# Reviewing an antibody interface with a Thiomonas phage-related protein

A phenylalanine on one of the target's helices stands out at this site, with three aromatic side chains of the starting antibody gathered against it. The target is a putative bacteriophage-related protein from an unclassified Thiomonas, possibly one domain of it, and the binder is an Fv. All structures and binding effects here are predicted by computation, not measured in a laboratory.

Target: MQHQTAHTDPRALLRKSQIIGGAGQQPLLPIKNTTFYALIQAGKFPAPKKIGRSSFWPAAEVFAAIEKLTAEG

Starting design: VH: EVQLVESGGGLVQPGGSLRLSCAASGFTFSRAWIHWVRQAPGKGLEWVARIDVEDGSTRYADSVKGRFTISADTSKNTAYLQMNSLRAEDTAVYYCARSLYSEFIRIPFLHYWGQGTLVTVSS VL: DIQMTQSPSSLSASVGDRVTITCRASQDISKGLKTLLAWYQQKPGKAPKLLIYWAWYPKSGVPSRFSGSGSGTDFTLTISSLQPEDFATYYCQQVYSSSFTFGQGTKVEIK

The predicted pose of the binder on its target:
């Protein structure tokens, strides 16, 4: 348990700060807060799961969304 | 459909020069990262060079620095590898490859590959 | 440059076997949650194909029997039940530094 990291488990739940950065964290997707929520509203990034008052995203869904964002044809 | 088509390979003598082309289609070339990867006969893959077409920045493997130049022409959707002072150990199939990108992120892995073009450096 | 060392250099296996290939980087190749490691498959006479990136994330269309794991410096590609079309050479690659480097390759042959 202590030896697993969130980025190696597709079911791990990620916080917003782990996705777009914050408090010195390296972002997965280096965008501003307003752009992040615009992508969610547009259906281009998954809506959060709520656990109590906190918002989370499954890692597999985050990486899949990032891949889709790079699909230029 | 994304396509990368290499050309310009052939037989060249040691010390000679050759220019490879990578003709690209099916994506926005002007913002792409384009790579060259080579493979000597019976050997593994060796990354050679990369260009960020948008800002013009380049990177090279130590084995080719000072001899090879990667460039791009956005008017022709084509990347180039100028190879000078060729040596026998430069004999390889040369692949061009492309990373994923968008206005939000670059993903630096090699998602798309061409078919390769053979360069033979021999007396 | 970051050196990438694969093990083994070659292996023989039967259809249905579980196959494990390892890759070791000469330094940590992670930036936060991004592990800058990919796995490629290459069949003779063909260009390589990307299988796994971010060390664990399968490219779209890759069969579920392929999985990647590891962090820091030690990485593993696993094929859970080897199929006839999986006999190929496999390469890891780091994209952490400005000079992207491949491992030397692991050839998977039919027993």
């Amino acid at each position: 348990m202590q030896h697993q990291t969130a980025h190696t488990d597709p079911r791990a739940l990620l916080r917003k700060s782990q996705i777009i950065g914050g408090a010195g964290q390296q972002p997965l997707l280096p965008i501003k807060n307003t752009t992040f929520y615009a992508l969610i509203q547009a259906g281009k990034f998954p809506a959060p799961k709520k656990i109590g008052r906190s918002s989370f995203w499954p890692a597999a869904e985050v990486f899949a969304a990032i891949e889709k964002l790079t699909a230029e044809g | 459909e994304v396509q990368l088509v290499e050309s310009g390979g052939g037989l060249v003598q040691p010390g000679g020069s050759l220019r490879l082309s990578c003709a690209a289609s099916g994506f926005t070339f002007s913002r792409a990262w384009i790579h060259w990867v080579r493979q000597a006969p019976g050997k593994g893959l060796e990354w050679v060079a990369r260009i960020d077409v948008e800002d013009g920045s380049t990177r090279y493997a130590d084995s080719v620095k000072g001899r090879f130049t990667i460039s791009a022409d956005t008017s022709k959707n084509t990347a180039y590898l100028q190879m000078n002072s060729l040596r026998a150990e430069d004999t390889a199939v040369y692949y061009c490859a492309r990373s994923l990108y968008s206005e939000f992120i670059r993903i630096p892995f090699l998602h798309y590959w061409g078919q390769g073009t053979l360069v033979t450096v021999s007396s | 440059d970051i050196q990438m060392t694969q093990s083994p250099s070659s292996l023989s296996a039967s259809v249905g076997d579980r196959v494990t290939i390892t890759c070791r980087a000469s330094q940590d190749i992670s930036k936060g949650l991004k592990t800058l490691l990919a796995w490629y498959q290459q069949k003779p006479g063909k260009a390589p194909k990307l299988l796994i990136y971010w060390a664990w994330y399968p490219k779209s269309g890759v069969p579920s029997r392929f999985s990647g794991s590891g962090s820091g410096t030690d990485f593993t590609l696993t094929i859970s039940s080897l199929q006839p079309e999986d006999f190929a050479t496999y390469y890891c690659q780091q994209v952490y530094s400005s000079s992207f480097t491949f491992g030397q390759g692991t050839k998977v042959e039919i027993k």

Numbering is sequential along each chain. Antibody residues are marked VH or VL, and unmarked residues belong to the target.

The aromatic trio on Phe63 is VL Trp54, VL Trp56 and VL Tyr57, all in CDR-L2. CDR-L1 reaches His7 and Leu28, while CDR-H3 covers a largely hydrophobic patch and the target's C-terminus. Each variant is made from, and compared with, the best design so far.

## VH Tyr101→Phe + VH Ile107→Val

In CDR-H3, VH Tyr101 rests on Glu72 and VH Ile107 on Thr70. The modelled interface improves, and both substitutions are carried forward. The phenylalanine settles on Gly73, while the valine only grazes Ile66 and Thr70. A nonpolar ring may suit the exposed backbone of a glycine, though neither substitution is tested alone.

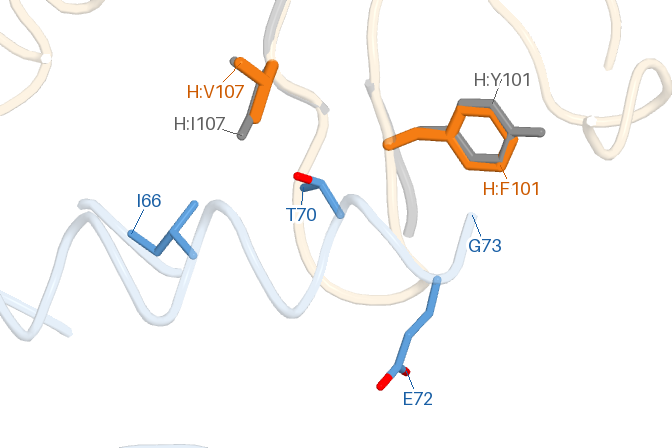
VH Tyr101→Phe + VH Ile107→Val near Ile66, Thr70, Glu72 and Gly73, with old side chains gray, new ones orange and target residues blue. Here and below, any dashes link polar atoms that lie close in one sampled model; only those that persist from model to model count as bonds in the text.

## VL Tyr57→Thr + VL Ser60→Lys

VL Tyr57 lies across Phe63, Ala64 and Glu67, hydrogen-bonding to the last, which VL Ser60 brushes. The modelled interface deteriorates sharply, leaving no reliable binding pose. Threonine is probably too short to cover this helix face, but the lysine may contribute.

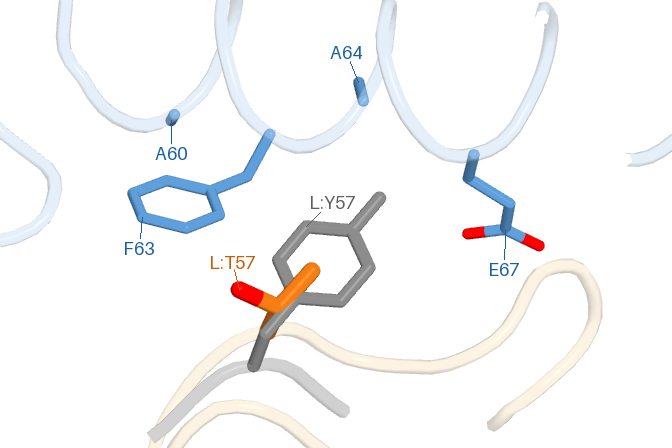
VL Tyr57→Thr beside Ala60, Phe63, Ala64 and Glu67.

## VH Phe27→Lys + VL Tyr53→Arg

VH Phe27 in CDR-H1 skims Gly73, and framework residue VL Tyr53 skims Glu67. A large deterioration follows in the model. The lysine hydrogen-bonds to the Glu72 backbone and the arginine forms a salt bridge with Glu67, but packing on Ile66 and Ala64 is lost elsewhere. The polar gains apparently cannot repay that loss or the removal of two rings.

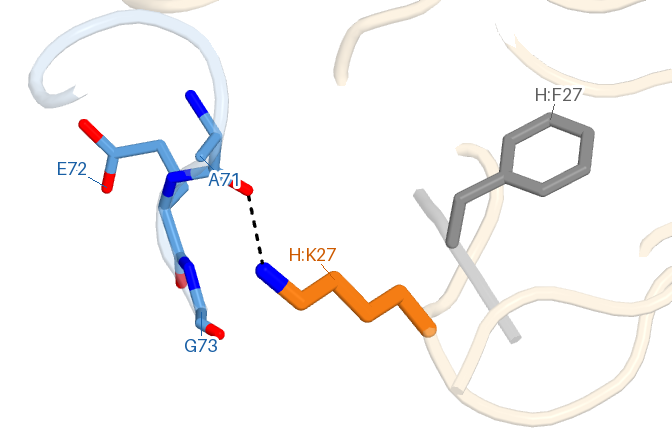
VH Phe27→Lys near Ala71, Glu72 and Gly73.

## VL Leu33→Tyr + VL Lys34→Ser

In CDR-L1, VL Leu33 contacts Leu14 and Gln18, and VL Lys34 leans on Leu28. Here the modelled interface deteriorates. The tyrosine reaches Ala6, His7, Leu14, Leu28 and Phe63 and hydrogen-bonds to the Asp9 backbone, while the serine hardly meets Leu28. Losing lysine's long aliphatic stem may outweigh those added contacts.

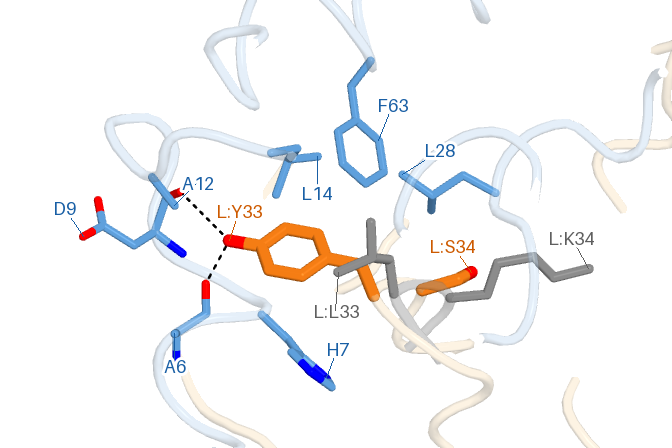
VL Leu33→Tyr + VL Lys34→Ser among Ala6, His7, Asp9, Leu14, Leu28 and Phe63.

## VH Phe101→Thr + VH Ser102→Thr

VH Phe101 covers Gly73, and VH Ser102 sits against Thr70. The pair makes the modelled interface much poorer. VH Thr102 still meets Thr70, but VH Thr101 finds no stable partner, and CDR-H3 loses packing on Ile66 and Leu69. Two β-branched residues in a row may distort the loop.

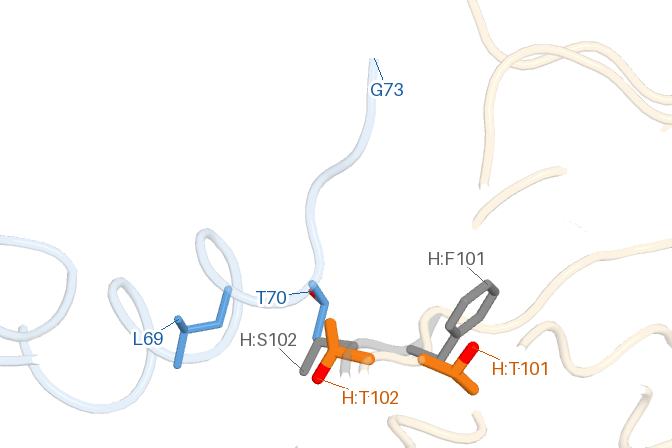
VH Phe101→Thr + VH Ser102→Thr near Leu69, Thr70 and Gly73.

## VH Phe101→Gln + VH Ile105→Glu

These substitutions replace the ring on Gly73 and an isoleucine nestled against Leu29 and Ile66. The modelled interface deteriorates severely, and the antibody cannot be placed with confidence. Burying a carboxylate among aliphatic side chains is a likely cost, alongside the missing ring.

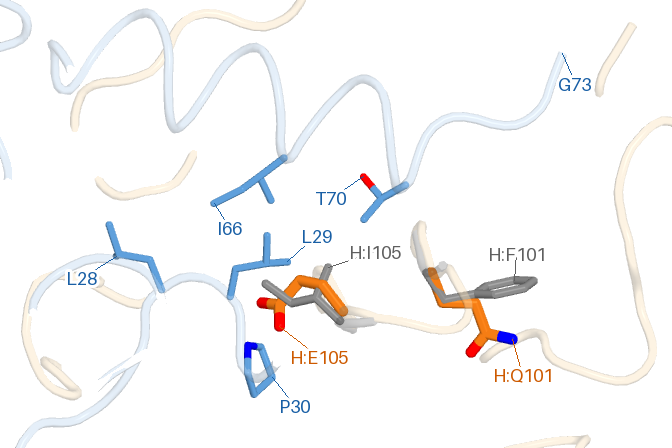
VH Phe101→Gln + VH Ile105→Glu near Leu29, Pro30, Ile66 and Gly73.

## VL Lys34→Gln + VL Thr35→Pro

VL Lys34 lies along Leu28, and VL Thr35 hydrogen-bonds to His7. The result is a much worse modelled interface. Glutamine keeps the Leu28 contact, whereas proline meets His7 without the bond. Proline has neither a hydroxyl nor a backbone NH, and its rigidity may also strain CDR-L1.

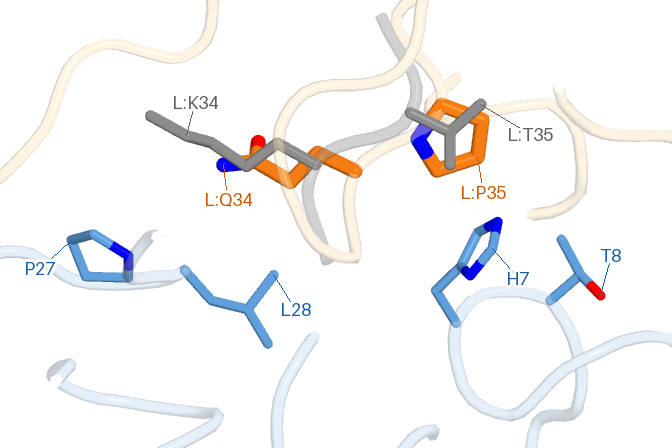
VL Lys34→Gln + VL Thr35→Pro beside His7 and Leu28.

## VH Phe101→Asn + VH Ser102→Phe

This variant shifts the ring one place along, altering the residues on Gly73 and Thr70. The modelled interface deteriorates markedly. VH Phe102 covers both target residues and the asparagine only brushes Thr70, but VH Phe104 leaves Thr35, Leu39 and Leu69. The added bulk seems to pull that neighbour off its hydrophobic patch.

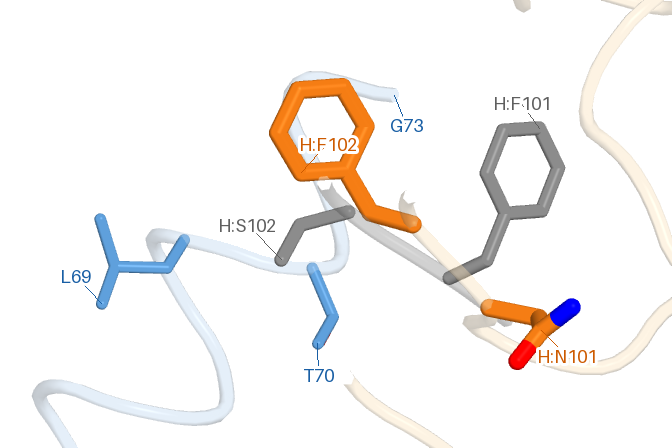
VH Phe101→Asn + VH Ser102→Phe near Leu69, Thr70 and Gly73.

## VH Ser102→Thr + VL Lys34→Asp

The serine contacts Thr70 and the lysine Leu28. With both replaced, the modelled interface is far worse and no dependable pose emerges. A short, charged aspartate is a poor partner for leucine, although the threonine could also be responsible.

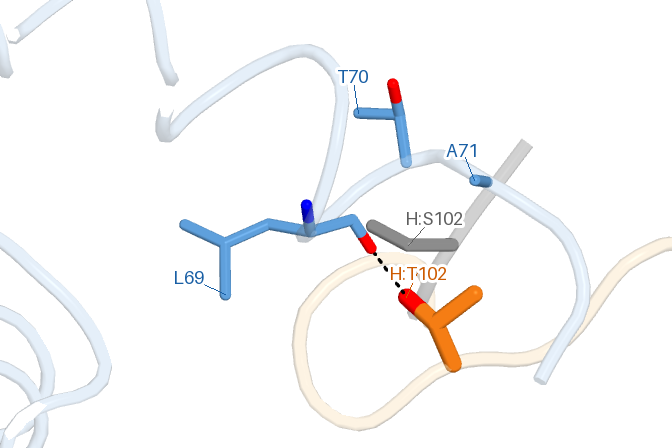
VH Ser102→Thr near Leu69, Thr70 and Ala71.

## VH Phe104→Trp + VL Trp56→Leu

VH Phe104 sits among Ile31, Thr35, Leu39 and Leu69. VL Trp56 spans His7, Thr8, Pro10 and Phe63 and hydrogen-bonds to the His7 backbone. The modelled interface suffers a large setback. The new tryptophan keeps all its position's partners except Leu69, but the leucine retains only Thr8. It probably lacks the breadth to bridge the N-terminal loop and the helix.

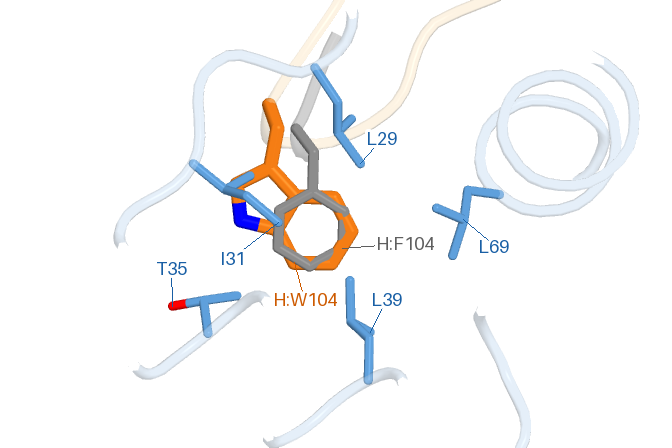
VH Phe104→Trp among Leu29, Ile31, Thr35, Leu39 and Leu69.

## VH Leu100→Ala + VL Tyr57→Phe

VH Leu100 touches Thr70, while VL Tyr57 covers Phe63, Ala64 and Glu67 and hydrogen-bonds to the glutamate. The modelled interface improves, so both substitutions join the best design so far. Each new residue keeps its predecessor's packing, and the hydroxyl's bond proves dispensable.

Elsewhere, hydrogen bonds form from VH Arg98 to the Glu72 backbone, VL Thr35 to the Ala6 backbone, and the VL Leu33 backbone to Thr8. VL Trp56 loses its His7 bond, and some packing on Leu14 and Leu69 goes. Trimming the side chains may let the antibody reseat, but the credit cannot be divided.

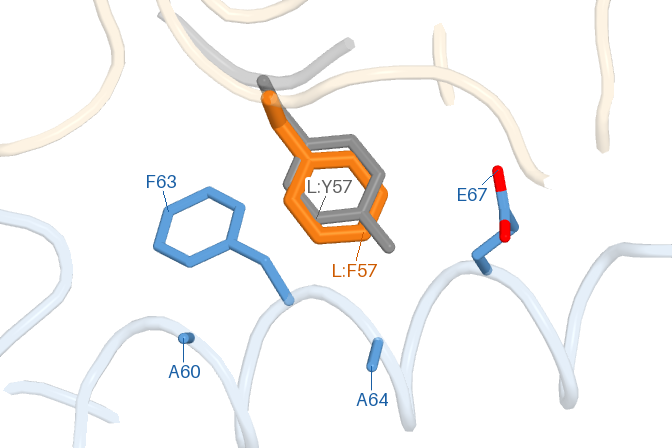
VL Tyr57→Phe against Ala60, Phe63, Ala64 and Glu67.

## VH Ala100→Lys + VH Phe101→Tyr

The alanine abuts Thr70 and the phenylalanine Gly73. A steep deterioration of the modelled interface results. Lysine hydrogen-bonds to Thr70, and VH Arg98 trades its backbone bond for a salt bridge with Glu72, but the tyrosine leaves Gly73. Larger, more polar side chains appear to unsettle the fit around the C-terminus.

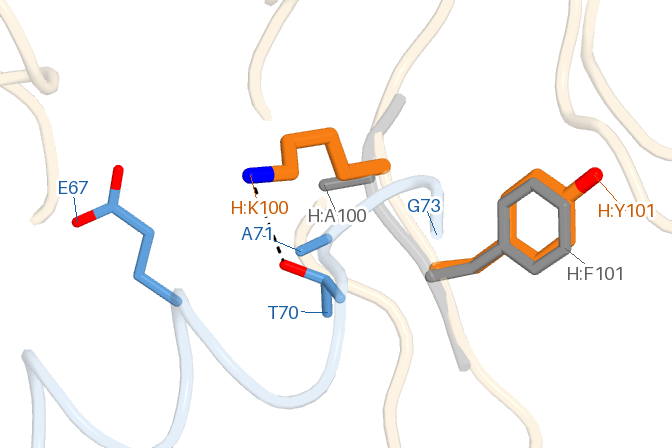
VH Ala100→Lys + VH Phe101→Tyr near Glu67, Thr70, Ala71 and Gly73.

## VH Ala100→Glu + VH Phe101→Lys

The same neighbours of Thr70 and Gly73 now take opposite charges. The modelled interface deteriorates greatly. Glutamate stays against Thr70, lysine scarcely reaches it, and the Gly73 contact and VH Arg98 backbone bond disappear. A flexible, charged side chain seems a poor replacement for the flat ring.

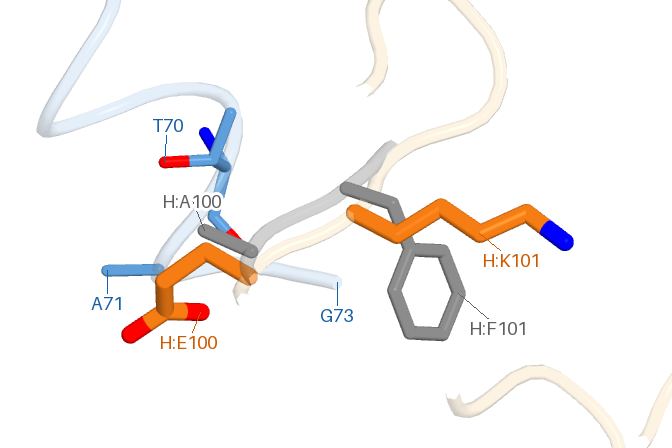
VH Ala100→Glu + VH Phe101→Lys near Thr70, Ala71 and Gly73.

## VL Gly32→Ile + VL Ser60→Lys

VL Gly32 grazes Ala6 and Gln26, and VL Ser60 hydrogen-bonds through its backbone to Glu67. This gives a poorer modelled interface. Isoleucine brushes His7, and lysine keeps the backbone bond without adding a salt bridge. The contacts change too little to explain the outcome.

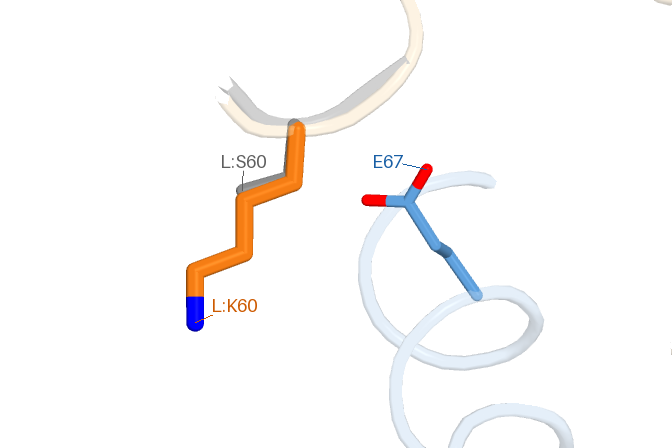
VL Ser60→Lys beside Glu67.

## VH Val107→Ala + VL Gly32→Lys

Both original residues make only glancing contacts, the valine with Ile66 and Thr70, the glycine with Ala6 and Gln26. The modelled interface deteriorates drastically, with no trustworthy pose. Their role may be structural, with valine supporting CDR-H3 and glycine allowing CDR-L1 to turn.

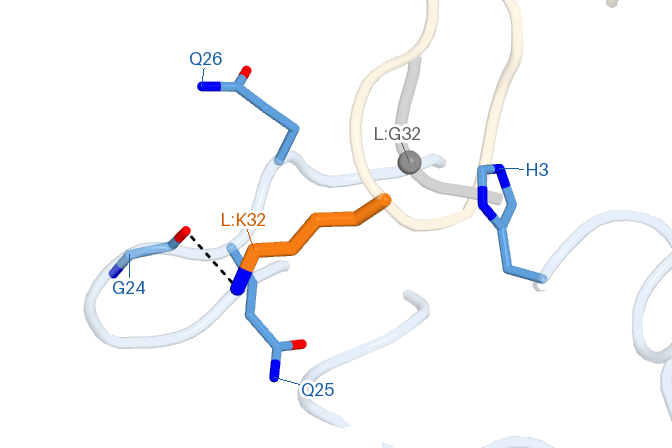
VL Gly32→Lys near His3, Gly24, Gln25 and Gln26.

## VH Phe101→Tyr + VL Trp56→Phe

VH Phe101 rests on Gly73, and VL Trp56 now spans Thr8, Pro10, Ala60 and Phe63. In the model, the interface becomes much worse. The tyrosine again slips off Gly73, and the new phenylalanine reaches only His7 and Thr8. Like leucine, a single ring seems too small to stretch to Phe63.

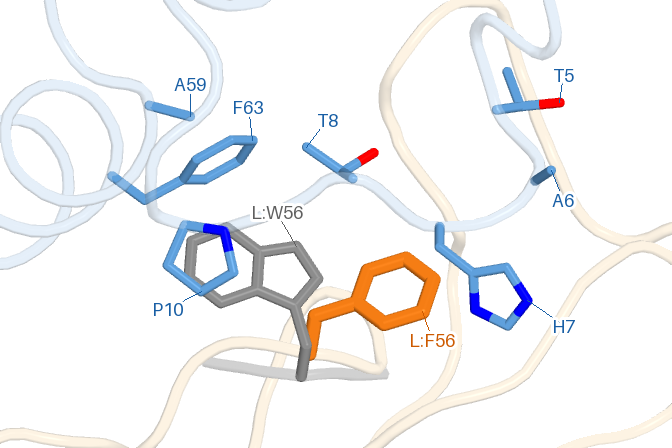
VL Trp56→Phe near His7, Thr8, Pro10 and Phe63.

## VH Tyr112→Glu + VL Lys59→Asn

VH Tyr112 in CDR-H3 hydrogen-bonds to the Ala71 backbone, and VL Lys59 in CDR-L2 lightly touches Glu67. The modelled interface deteriorates heavily. Neither replacement holds a steady contact, and VH Arg98 loses its bond to Glu72. Adding negative charge and removing positive charge probably both count against a design facing Glu67 and Glu72.

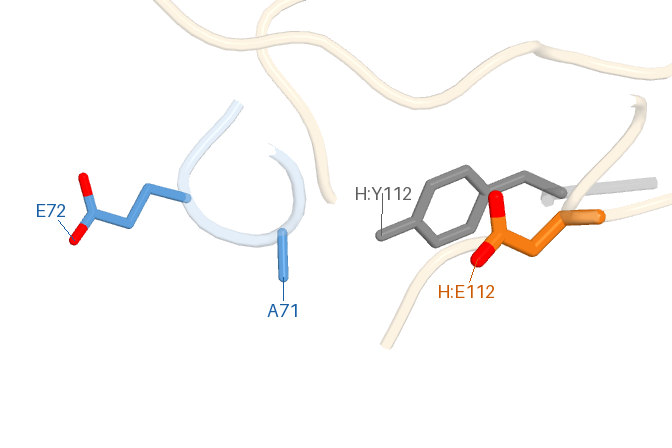
VH Tyr112→Glu beside Ala71 and Glu72.

## VH Phe101→Gly + VL Phe57→Ile

One ring covers Gly73, and the other Phe63, Ala64 and Glu67. Removing both leaves a far poorer modelled interface. Glycine forms a backbone-to-backbone hydrogen bond with Thr70, but Gly73 loses its ring, and isoleucine keeps only Phe63. Hydrophobicity without a broad face appears insufficient on this helix.

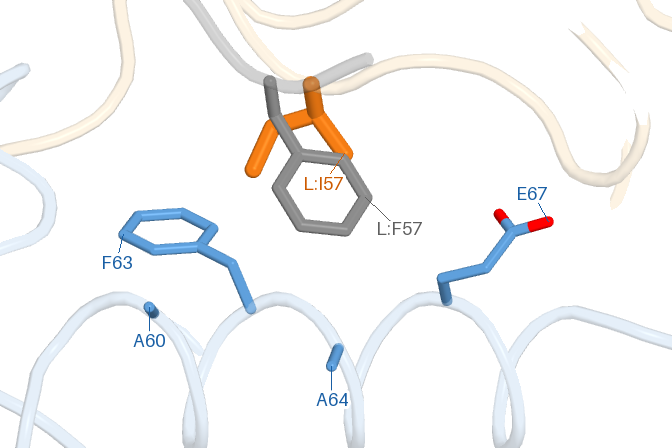
VL Phe57→Ile against Ala60, Phe63, Ala64 and Glu67.

## The resulting design and what the target favors

The best design overall carries VH Leu100→Ala + VH Tyr101→Phe + VH Ile107→Val + VL Tyr57→Phe. Its modelled interface is confidently predicted and greatly improved over the start.

Final design: VH: EVQLVESGGGLVQPGGSLRLSCAASGFTFSRAWIHWVRQAPGKGLEWVARIDVEDGSTRYADSVKGRFTISADTSKNTAYLQMNSLRAEDTAVYYCARSAFSEFIRVPFLHYWGQGTLVTVSS VL: DIQMTQSPSSLSASVGDRVTITCRASQDISKGLKTLLAWYQQKPGKAPKLLIYWAWFPKSGVPSRFSGSGSGTDFTLTISSLQPEDFATYYCQQVYSSSFTFGQGTKVEIK

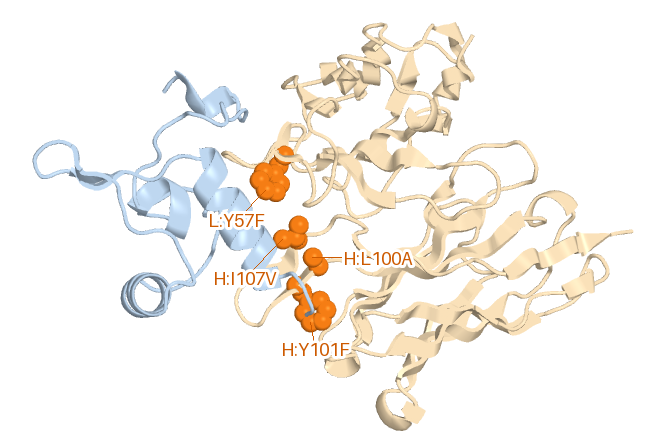
The whole final complex, with the target pale blue, the antibody pale orange and side chains that differ from the start as orange spheres.

Because substitutions come in pairs, preferences at single positions are inferences. The predictions favor broad aromatic cover around Phe63: VL Trp54, VL Trp56 bridging to Thr8 and Pro10, and VL Phe57 extending to Ala64 and Glu67. In CDR-H3, they favor VH Phe104 on Ile31, Thr35 and Leu39, aliphatic VH Ile105 on Leu29, Pro30 and Ile66, and VH Phe101 on Gly73. Small side chains at VH 100 and VH 102 suit Thr70.

At the rim, the preferred model keeps hydrogen bonds from VH Arg98, VH Tyr112 and VL Thr35 to the target's backbone, and from VL Tyr53 to Glu67. It also keeps VL Leu33 and VL Lys34 on Leu28, and the lightly engaged VL Gly32 and VH Val107.

The predictions argue against shrinking the CDR-L2 rings, crowding Thr70, and placing acidic residues against hydrophobic patches or near the target's glutamates. New salt bridges, in these models, do not make up for lost packing.